The target is a molluscan TFIIS N-terminal domain-containing protein, possibly just one domain of it: MDKFVVRKKREDVIEISSGKTDKGLKQATIDSLKGVVVVEDIKRAKAILKEPNTTVEQMIECLSGLEKKIPSRKVLLETKIGNVINKLRKHENDEIRKHARQVYVKWKTHFVEHRDRPQIEVQCDLKTEKTRKAGRKFISEALELQSEKGLPEIIEREVFHVNNRFLSSRYKRTMRNIWFKLKNDQTVKAQVLDSSLSVQELVQQCSPTGGLS

The starting design is a 68-residue minibinder: GLDEIEELMDEPFDRLWEFMEAAMDAAEEAGDESDEDIYEFYYSSPRVAELEWELWELFEEYEEELAQ

Predicted starting complex, target first:
């Protein structure tokens, strides 16, 4: 029962992390409507949003410009601008959070309405890296390691691959079962750490059985 | 049955997953992604401890059902 720590939630972090930045946002390039979104324009916007010296006003102008664009799934994957937008949705500045949310909602709504390929692919591409990293953190926590690299990464990669590279309910259930096993079975934990139980065997043991129908 | 217990575990673990992602965000915003900082943020919510207890109870129930 030694898990009780001082409560510091995401809301508290936002309040604590409130910082003052200069105002001023350079207007993002306005491409002709929804025709072709040039990858270089998205890369430029990403660089502006990540630059430490970018003012609040410059960020707002950049985000407003991005809201008017609908990048393809390929462009989103290549540039990874979605990660930046997601981070800004939790920014300490209220106006930046508001505008980042507007971009997120606009792009999400567009992809839902204009399904080029099943929404599963869109969801996996935009959120996959973060979700998989969280999975690795669960594994490293259960193994009491200080890093997700190495063994936790190898385990998570195997879980992802045996679940057809989808972040499905089966993927999360397998991760849950591994997490529980490693936290509560010291013999299995030791065998995984010393490699006497292989990653493939661990994942197989912890994979849910199929449905009965 | 086993399918029902397995479904009951989905939401609490999804919630833990959300707390983990939030902890990763908080650590990144603080400029340090050390596992210690991430786990400090993660365990700072008493809700995490409650969800871990709920999952433990559901795993116990699942194993008991399997034994039948």
């Amino acid at each position: 029962m030694d898990k009780f720590v001082v409560r510091k939630k995401r809301e508290d972090v936002i309040e604590i992390s409130s910082g003052k930045t200069d105002k001023g946002l350079k207007q993002a390039t306005i491409d002709s409507l929804k025709g072709v979104v040039v990858v270089e324009d998205i890369k430029r916007a990403k660089a502006i949003l990540k630059e430490p010296n970018t003012t609040v006003e410059q960020m707002i102008e950049c985000l407003s410009g991005l809201e008017k664009k609908i990048p393809s799934r390929k462009v989103l994957l290549e540039t990874k601008i979605g990660n930046v937008i997601n981070k800004l949705r939790k920014h300490e500045n209220d106006e930046i959070r508001k505008h980042a949310r507007q971009v997120y909602v606009k792009w999400k709504t567009h992809f839902v309405e204009h399904r080029d390929r099943p929404q599963i692919e869109v969801q996996c591409d935009l959120k996959t890296e973060k979700t998989r990293k969280a999975g690795r953190k669960f594994i490293s926590e259960a193994l009491e390691l200080q890093s997700e690299k190495g063994l936790p990464e190898i385990i998570e990669r195997e879980v992802f691959h045996v679940n057809n590279r989808f972040l499905s309910s089966r993927y999360k259930r397998t991760m849950r079962n591994i997490w529980f096993k490693l936290k509560n079975d010291q013999t299995v934990k030791a065998q995984v750490l010393d490699s006497s139980l292989s990653v493939q065997e661990l994942v197989q043991q912890c994979s849910p059985t199929g449905g009965l129908s | 049955g086993l399918d029902e217990i397995e479904e009951l575990m989905d939401e609490p673990f999804d919630r833990l997953w959300e707390f983990m992602e939030a902890a990763m965000d908080a650590a990144e915003e603080a400029g340090d992604e050390s596992d210690e900082d991430i786990y400090e943020f993660y365990y700072s919510s008493p809700r995490v401890a409650e969800l871990e207890w709920e999952l433990w109870e559901l795993f116990e129930e699942y194993e008991e059902e399997l034994a039948q």

The site lies mainly on two helical stretches of the target, Lys130 to Glu141 and Tyr171 to Lys183. Ala134, Phe138, Met175, Trp179 and Phe180 provide a hydrophobic surface amid many lysines and arginines. All structures and outcomes here come from computer prediction, with no experiment behind them. Each trial mutates the baseline, the best binder so far.

Trial 1 changes Glu6 to Asp and Phe59 to Val. Glu6, in helix 1, touches target Arg173 and pairs with Arg176; Phe59, in helix 3, lies against Arg176, Asn177 and Phe180. The pair is predicted to be affinity-reducing. Asp6 keeps only the salt bridge and Val59 only Phe180, suggesting that the shorter side chains lack reach.

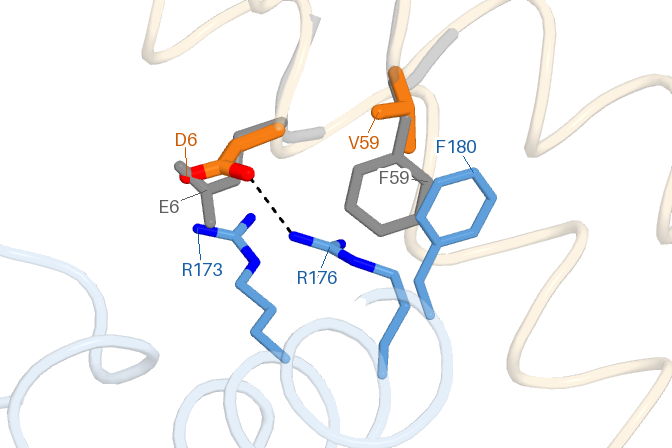
Glu6 to Asp and Phe59 to Val, with old side chains gray, new ones orange, and target Arg173, Arg176 and Phe180 blue. The close-ups each come from a single predicted structure, whose polar contacts are dashed; the text counts only contacts that most of the models share.

Trial 2 changes Tyr43 to Arg and Leu55 to Phe. Tyr43, in helix 2, hydrogen-bonds to target Glu141, and Leu55, in helix 3, rests on Trp179. The computed call: far worse. Arg43 forms a salt bridge with Glu141, and Phe55 adds Arg176 and Phe180, but binder Phe59 loses Arg176 and Asn177. The larger ring may crowd its neighbour.

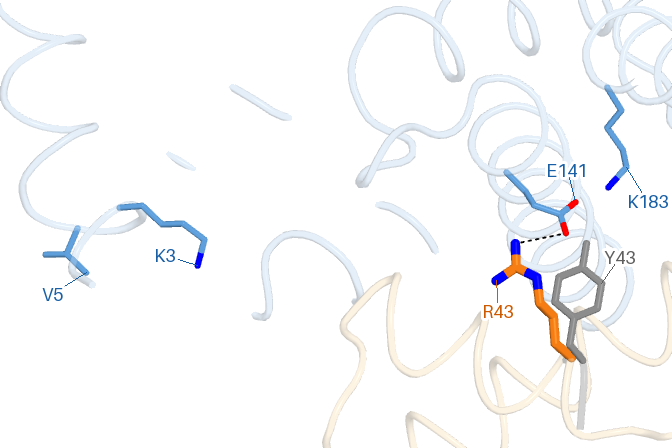
Tyr43 to Arg, with target Glu141 and Lys183.

Trial 3 changes Asp25 to Met and Tyr43 to Val, replacing the partners of target Lys130 and Glu141. In a word, the prediction is worse. Neither new residue makes a lasting contact, so the lost salt bridge and hydrogen bond are plausible causes.

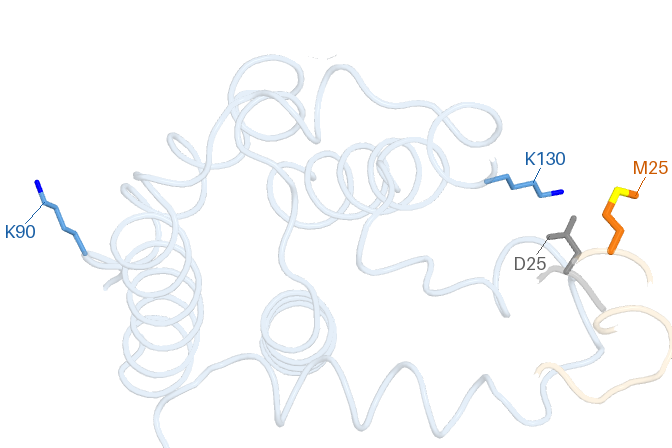
Asp25 to Met, with target Lys90 and Lys130.

Trial 4 changes Glu21 to Phe and Tyr42 to Leu. Glu21 touches target Lys130 and hydrogen-bonds to Thr131, while Tyr42 leans on Phe138. The binder ends up with weaker predicted binding. Phe21 lies against Lys130, Thr131 and Ala134, but both Leu42 and binder Phe13 are out of touch with Phe138. Uncovering that ring may be the cost.

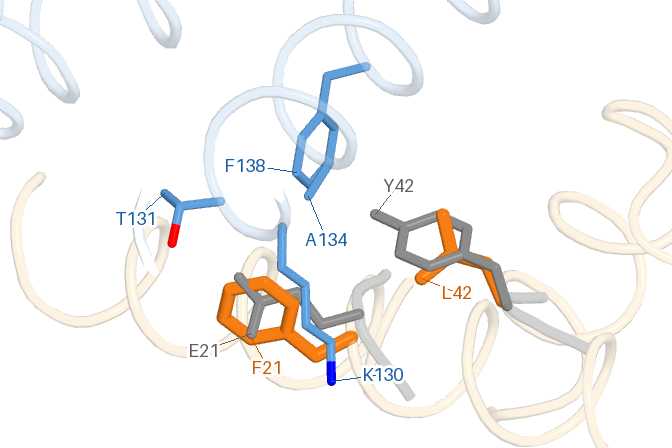
Glu21 to Phe and Tyr42 to Leu, with target Lys130, Thr131, Ala134 and Phe138.

Trial 5 changes Met20 to Phe and Ile38 to Glu. Met20 sits against target Ala134, Lys137 and Phe138; Ile38 grazes Lys137. These mutations are modelled as strongly affinity-reducing. No reliable bound arrangement emerges, so contacts cannot explain the result, though a rigid ring may fit poorly in methionine's place.

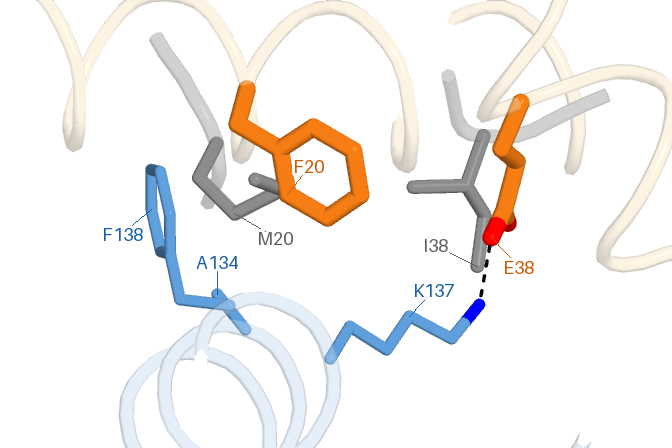
Met20 to Phe and Ile38 to Glu, with target Ala134, Lys137 and Phe138.

Trial 6 changes Phe13 to Arg and Asp14 to Trp in helix 1. Phe13 nestles among target Phe138, Met175, Arg176 and Trp179, and Asp14 pairs with Lys172. The predicted call: far worse. The binder cannot be placed with confidence, perhaps because a positive charge now faces a largely hydrophobic patch beside Arg176.

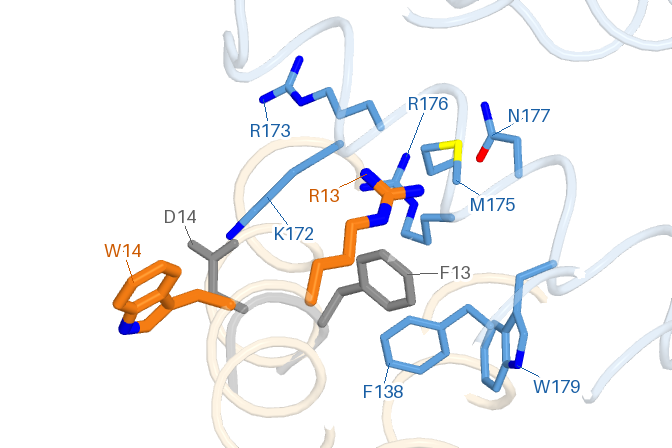
Phe13 to Arg and Asp14 to Trp, with target Phe138, Lys172, Met175, Arg176 and Trp179.

Trial 7 changes Met20 to Ile and Glu21 to Trp. The methionine contacts target Ala134, Lys137 and Phe138, the glutamate Lys130 and Thr131. Summed up, the prediction is much worse. Ile20 misses Lys137, Trp21 touches both old partners without the hydrogen bond, and binder Phe13 loses Met175. Branching or added bulk may unseat helix 1.

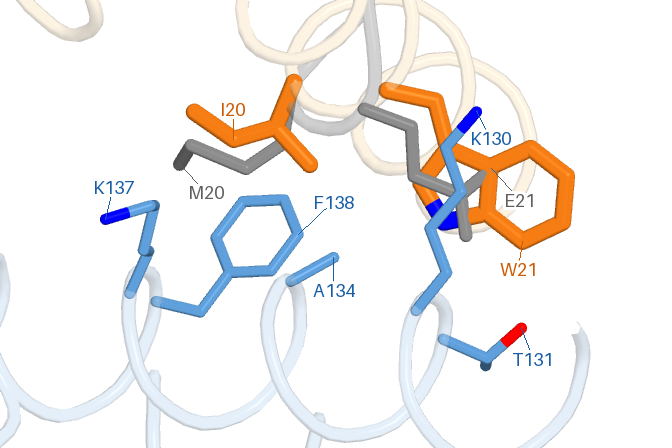
Met20 to Ile and Glu21 to Trp, with target Lys130, Thr131, Ala134, Lys137 and Phe138.

Trial 8 changes Met9 to Asp and Phe13 to Gln. Both originals touch target Arg176, and Phe13 also meets Phe138, Met175 and Trp179. The binder is expected to bind far worse. Its position becomes uncertain; polar groups probably cannot replace the hydrophobic packing here.

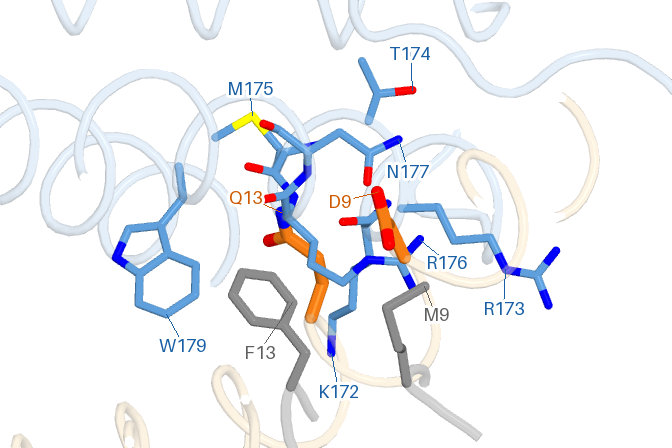
Met9 to Asp and Phe13 to Gln, with target Met175, Arg176 and Trp179.

Trial 9 changes Tyr43 to Arg and Ser44 to Ala. Tyr43 hydrogen-bonds to target Glu141, while Ser44 has no regular partner. The pair is predicted to be about affinity-neutral, and the baseline stays. Arg43 again forms a salt bridge with Glu141, apparently a fair exchange. This points to Leu55 to Phe as the likelier problem in trial 2.

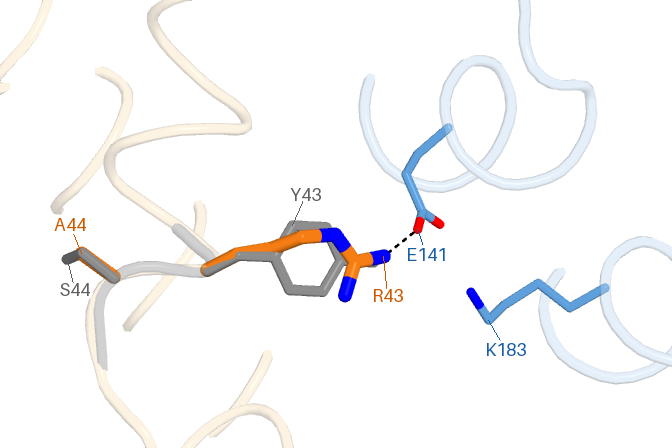
Tyr43 to Arg and Ser44 to Ala, with target Glu141 and Lys183.

Trial 10 changes Asp10 to Tyr and Pro46 to Ala. Asp10 bridges target Arg173 and Arg176; Pro46, in helix 3, makes no persistent contact. The computed call: far worse. There is no dependable complex to inspect. Losing two salt bridges is a likely cause, although replacing proline could also alter the binder's fold.

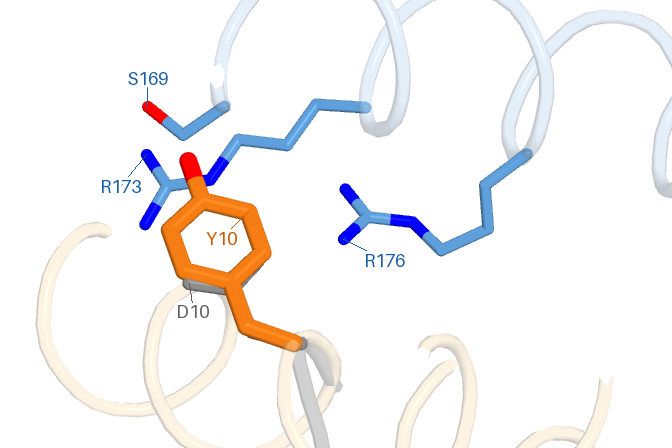
Asp10 to Tyr, with target Ser169, Arg173 and Arg176.

Trial 11 changes Asp35 to Asn and Phe59 to Tyr. Asp35, in helix 2, forms a salt bridge with target Lys137, and Phe59 contacts Arg176, Asn177 and Phe180. In a word, the prediction is better, and both mutations enter the baseline. Asn35 hydrogen-bonds to Lys137 and the backbone of loop residue Gln146. Tyr59 still lies against Arg176 and Phe180 while hydrogen-bonding to Arg176 and Asn177. Either set of new bonds could account for the gain.

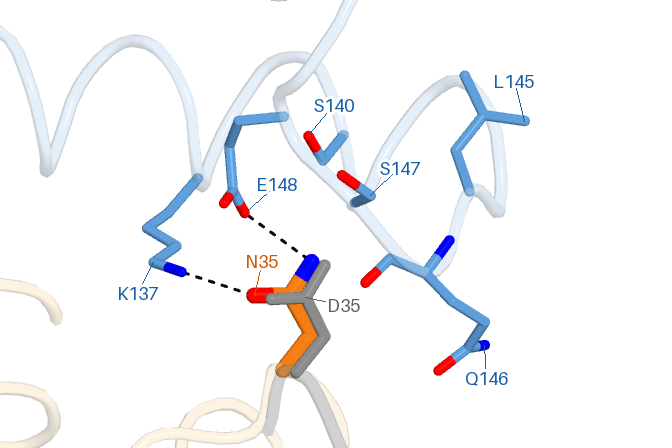
Asp35 to Asn, with target Lys137, Leu145 and Gln146.

Trial 12 changes Met20 to Arg and Ala30 to Gln. Met20 covers target Ala134, Lys137 and Phe138, and Ala30 just brushes target Phe4. Modelled binding ends up far weaker. Gln30 has no stable contact. Arg20 keeps all three partners and adds a salt bridge to Glu141, yet binder Phe13, Glu33 and Tyr39 each lose an interaction. Accommodating the charge may disturb the wider interface.

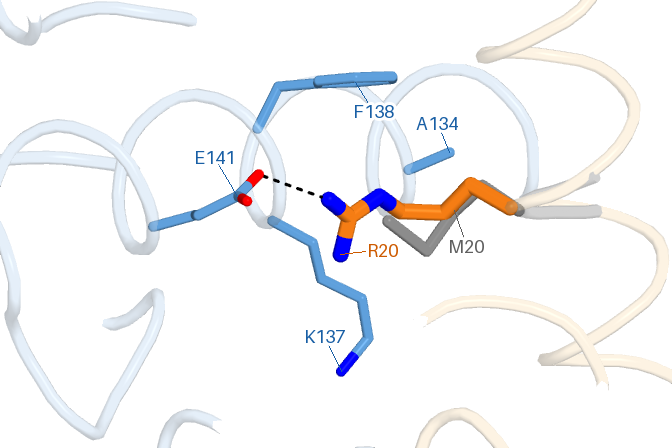
Met20 to Arg, with target Ala134, Lys137, Phe138 and Glu141.

Trial 13 changes Leu16 to Phe and Asp25 to Lys. Leu16 touches target Phe138 and Trp179, and Asp25 pairs with Lys130. The combination is computed to be strongly affinity-reducing. Phe16 retains both partners, but binder Phe13 loses Phe138 and Lys25 finds no partner. Crowding and charge reversal may both contribute.

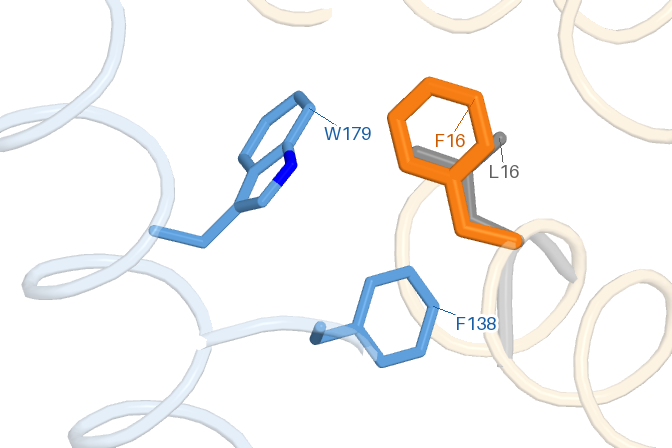
Leu16 to Phe, with target Phe138 and Trp179.

Trial 14 changes Met24 to Ala and Glu52 to Phe. Met24 spans target Lys133, Ala134 and Lys137; Glu52 touches Trp179 and sits near the similarly charged Glu141. The predicted call: far worse. The binding geometry is too uncertain to show why, though alanine presumably leaves much of methionine's space empty.

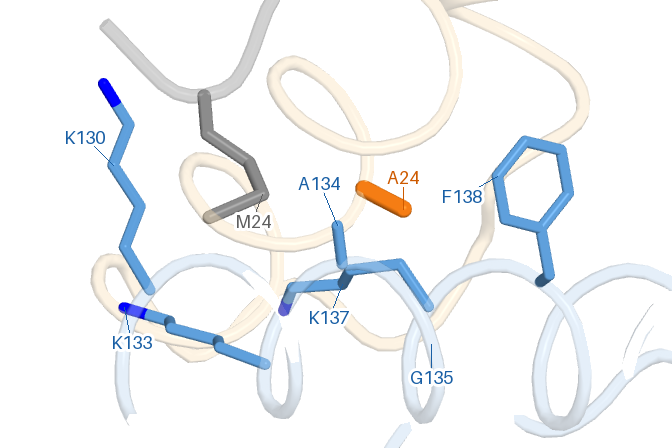
Met24 to Ala, with target Lys133, Ala134 and Lys137.

Trial 15 changes Asp14 to Trp and Ala30 to Gln. Asp14 pairs with target Lys172, and Ala30 skims target Phe4. In short, the prediction is worse. Trp14 rests against Ser169 and Lys172, while Gln30 engages nothing consistently. The new packing seems not to repay the lost salt bridge.

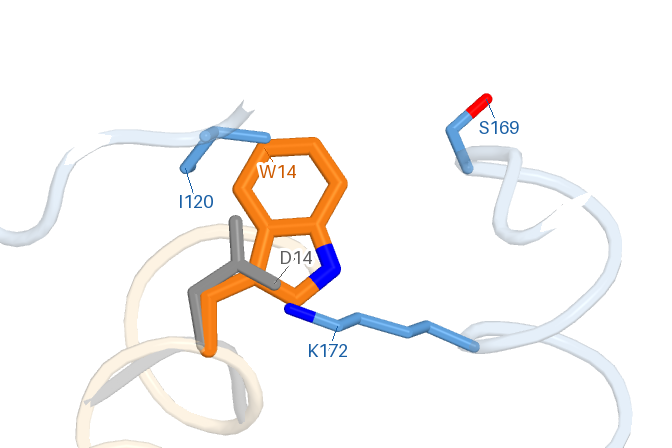
Asp14 to Trp, with target Ser169 and Lys172.

Trial 16 changes Met9 to Lys and Tyr39 to Thr. Met9 lies along target Arg176, and Tyr39 hydrogen-bonds to the backbone of Lys137 and Glu141. The binder ends up with lower predicted affinity. Lys9 puts a positive charge beside Arg176. Thr39 still bonds to both partners, but binder Tyr43 loses Glu141. Repulsion or a rearranged helix 2 could be responsible.

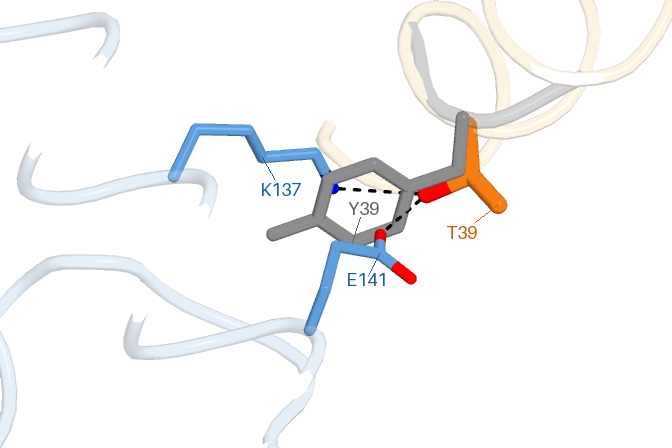
Tyr39 to Thr, with target Lys137 and Glu141.

Trial 17 changes Glu21 to Met and Trp56 to Lys. Glu21 touches target Lys130 and hydrogen-bonds to Thr131; Trp56, in helix 3, rests on Phe180. The pair is predicted to be affinity-enhancing, and both mutations join the baseline. Met21 keeps Lys130 but gives up the hydrogen bond, and Lys56 still meets Phe180. The binder shifts, but these contacts do not explain the gain.

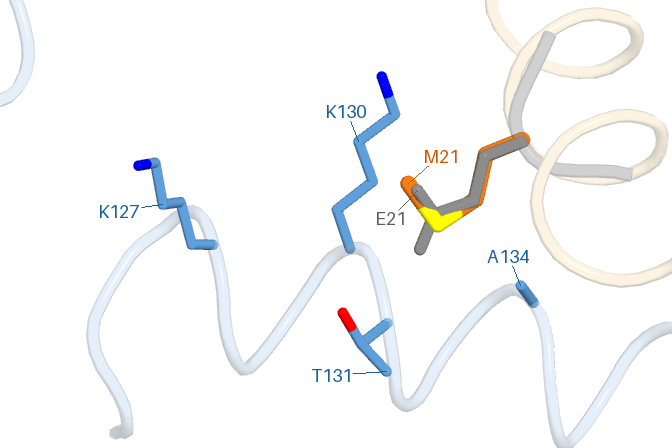
Glu21 to Met, with target Lys130, Thr131 and Ala134.

Trial 18 changes Asp37 to Asn in helix 2 and Val48 to Ala in helix 3, where neither residue regularly touches the target. The computed call: little difference, so neither is kept. Binder Asn35 gains a hydrogen bond to target Glu148, but the mutated positions remain outside the interface, probably explaining the lack of effect.

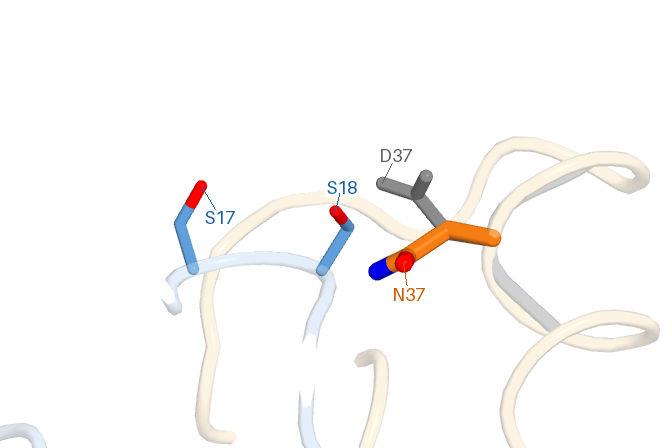
Asp37 to Asn, with target Ser17 and Ser18.

The best design carries Glu21 to Met, Asp35 to Asn, Trp56 to Lys and Phe59 to Tyr. It has a confidently modelled interface and is predicted to bind far better than the start: GLDEIEELMDEPFDRLWEFMMAAMDAAEEAGDESNEDIYEFYYSSPRVAELEWELKELYEEYEEELAQ

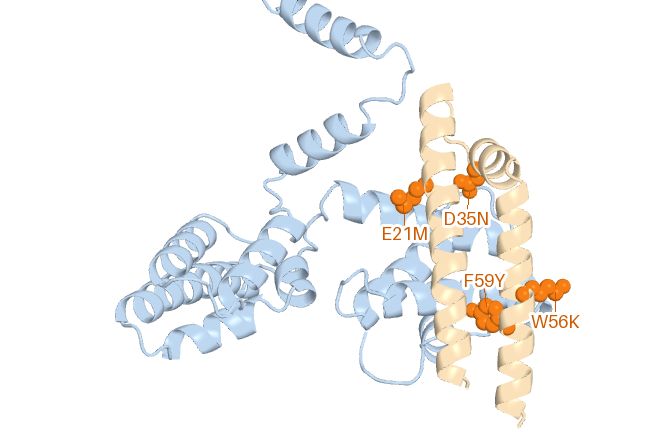
The final complex, with the target pale blue, the binder pale orange and the mutated side chains as orange spheres.

The predictions favor a hydrophobic face on binder helix 1: Phe13, Leu16, Trp17, Met20 and Met24, covering target Ala134, Phe138, Met175 and Trp179. Trp17 reaches both target helices, though no trial tests it. Around this face, they favor acids at binder positions 6, 10, 14 and 25 to meet target Arg173, Arg176, Lys172 and Lys130.

On helix 2, the preferred design hydrogen-bonds through Asn35, Tyr39 and Tyr43, with arginine apparently tolerated at 43, and keeps Tyr42 against target Phe138. On helix 3, it sets Leu55 on target Trp179 and uses Tyr59 for both packing and hydrogen bonding. Flexible Met21 and Lys56 are favored as a pair.

Because mutations come in pairs, rules for single positions remain inferences. The predictions argue against polar residues at binder position 13, charge at 9, replacing Met20, shrinking 24, 39, 42 or 59, removing those four acids, and aromatic rings at 16, 21 or 55. An added local contact is worth little if it pulls Phe13 or its neighbours off the target.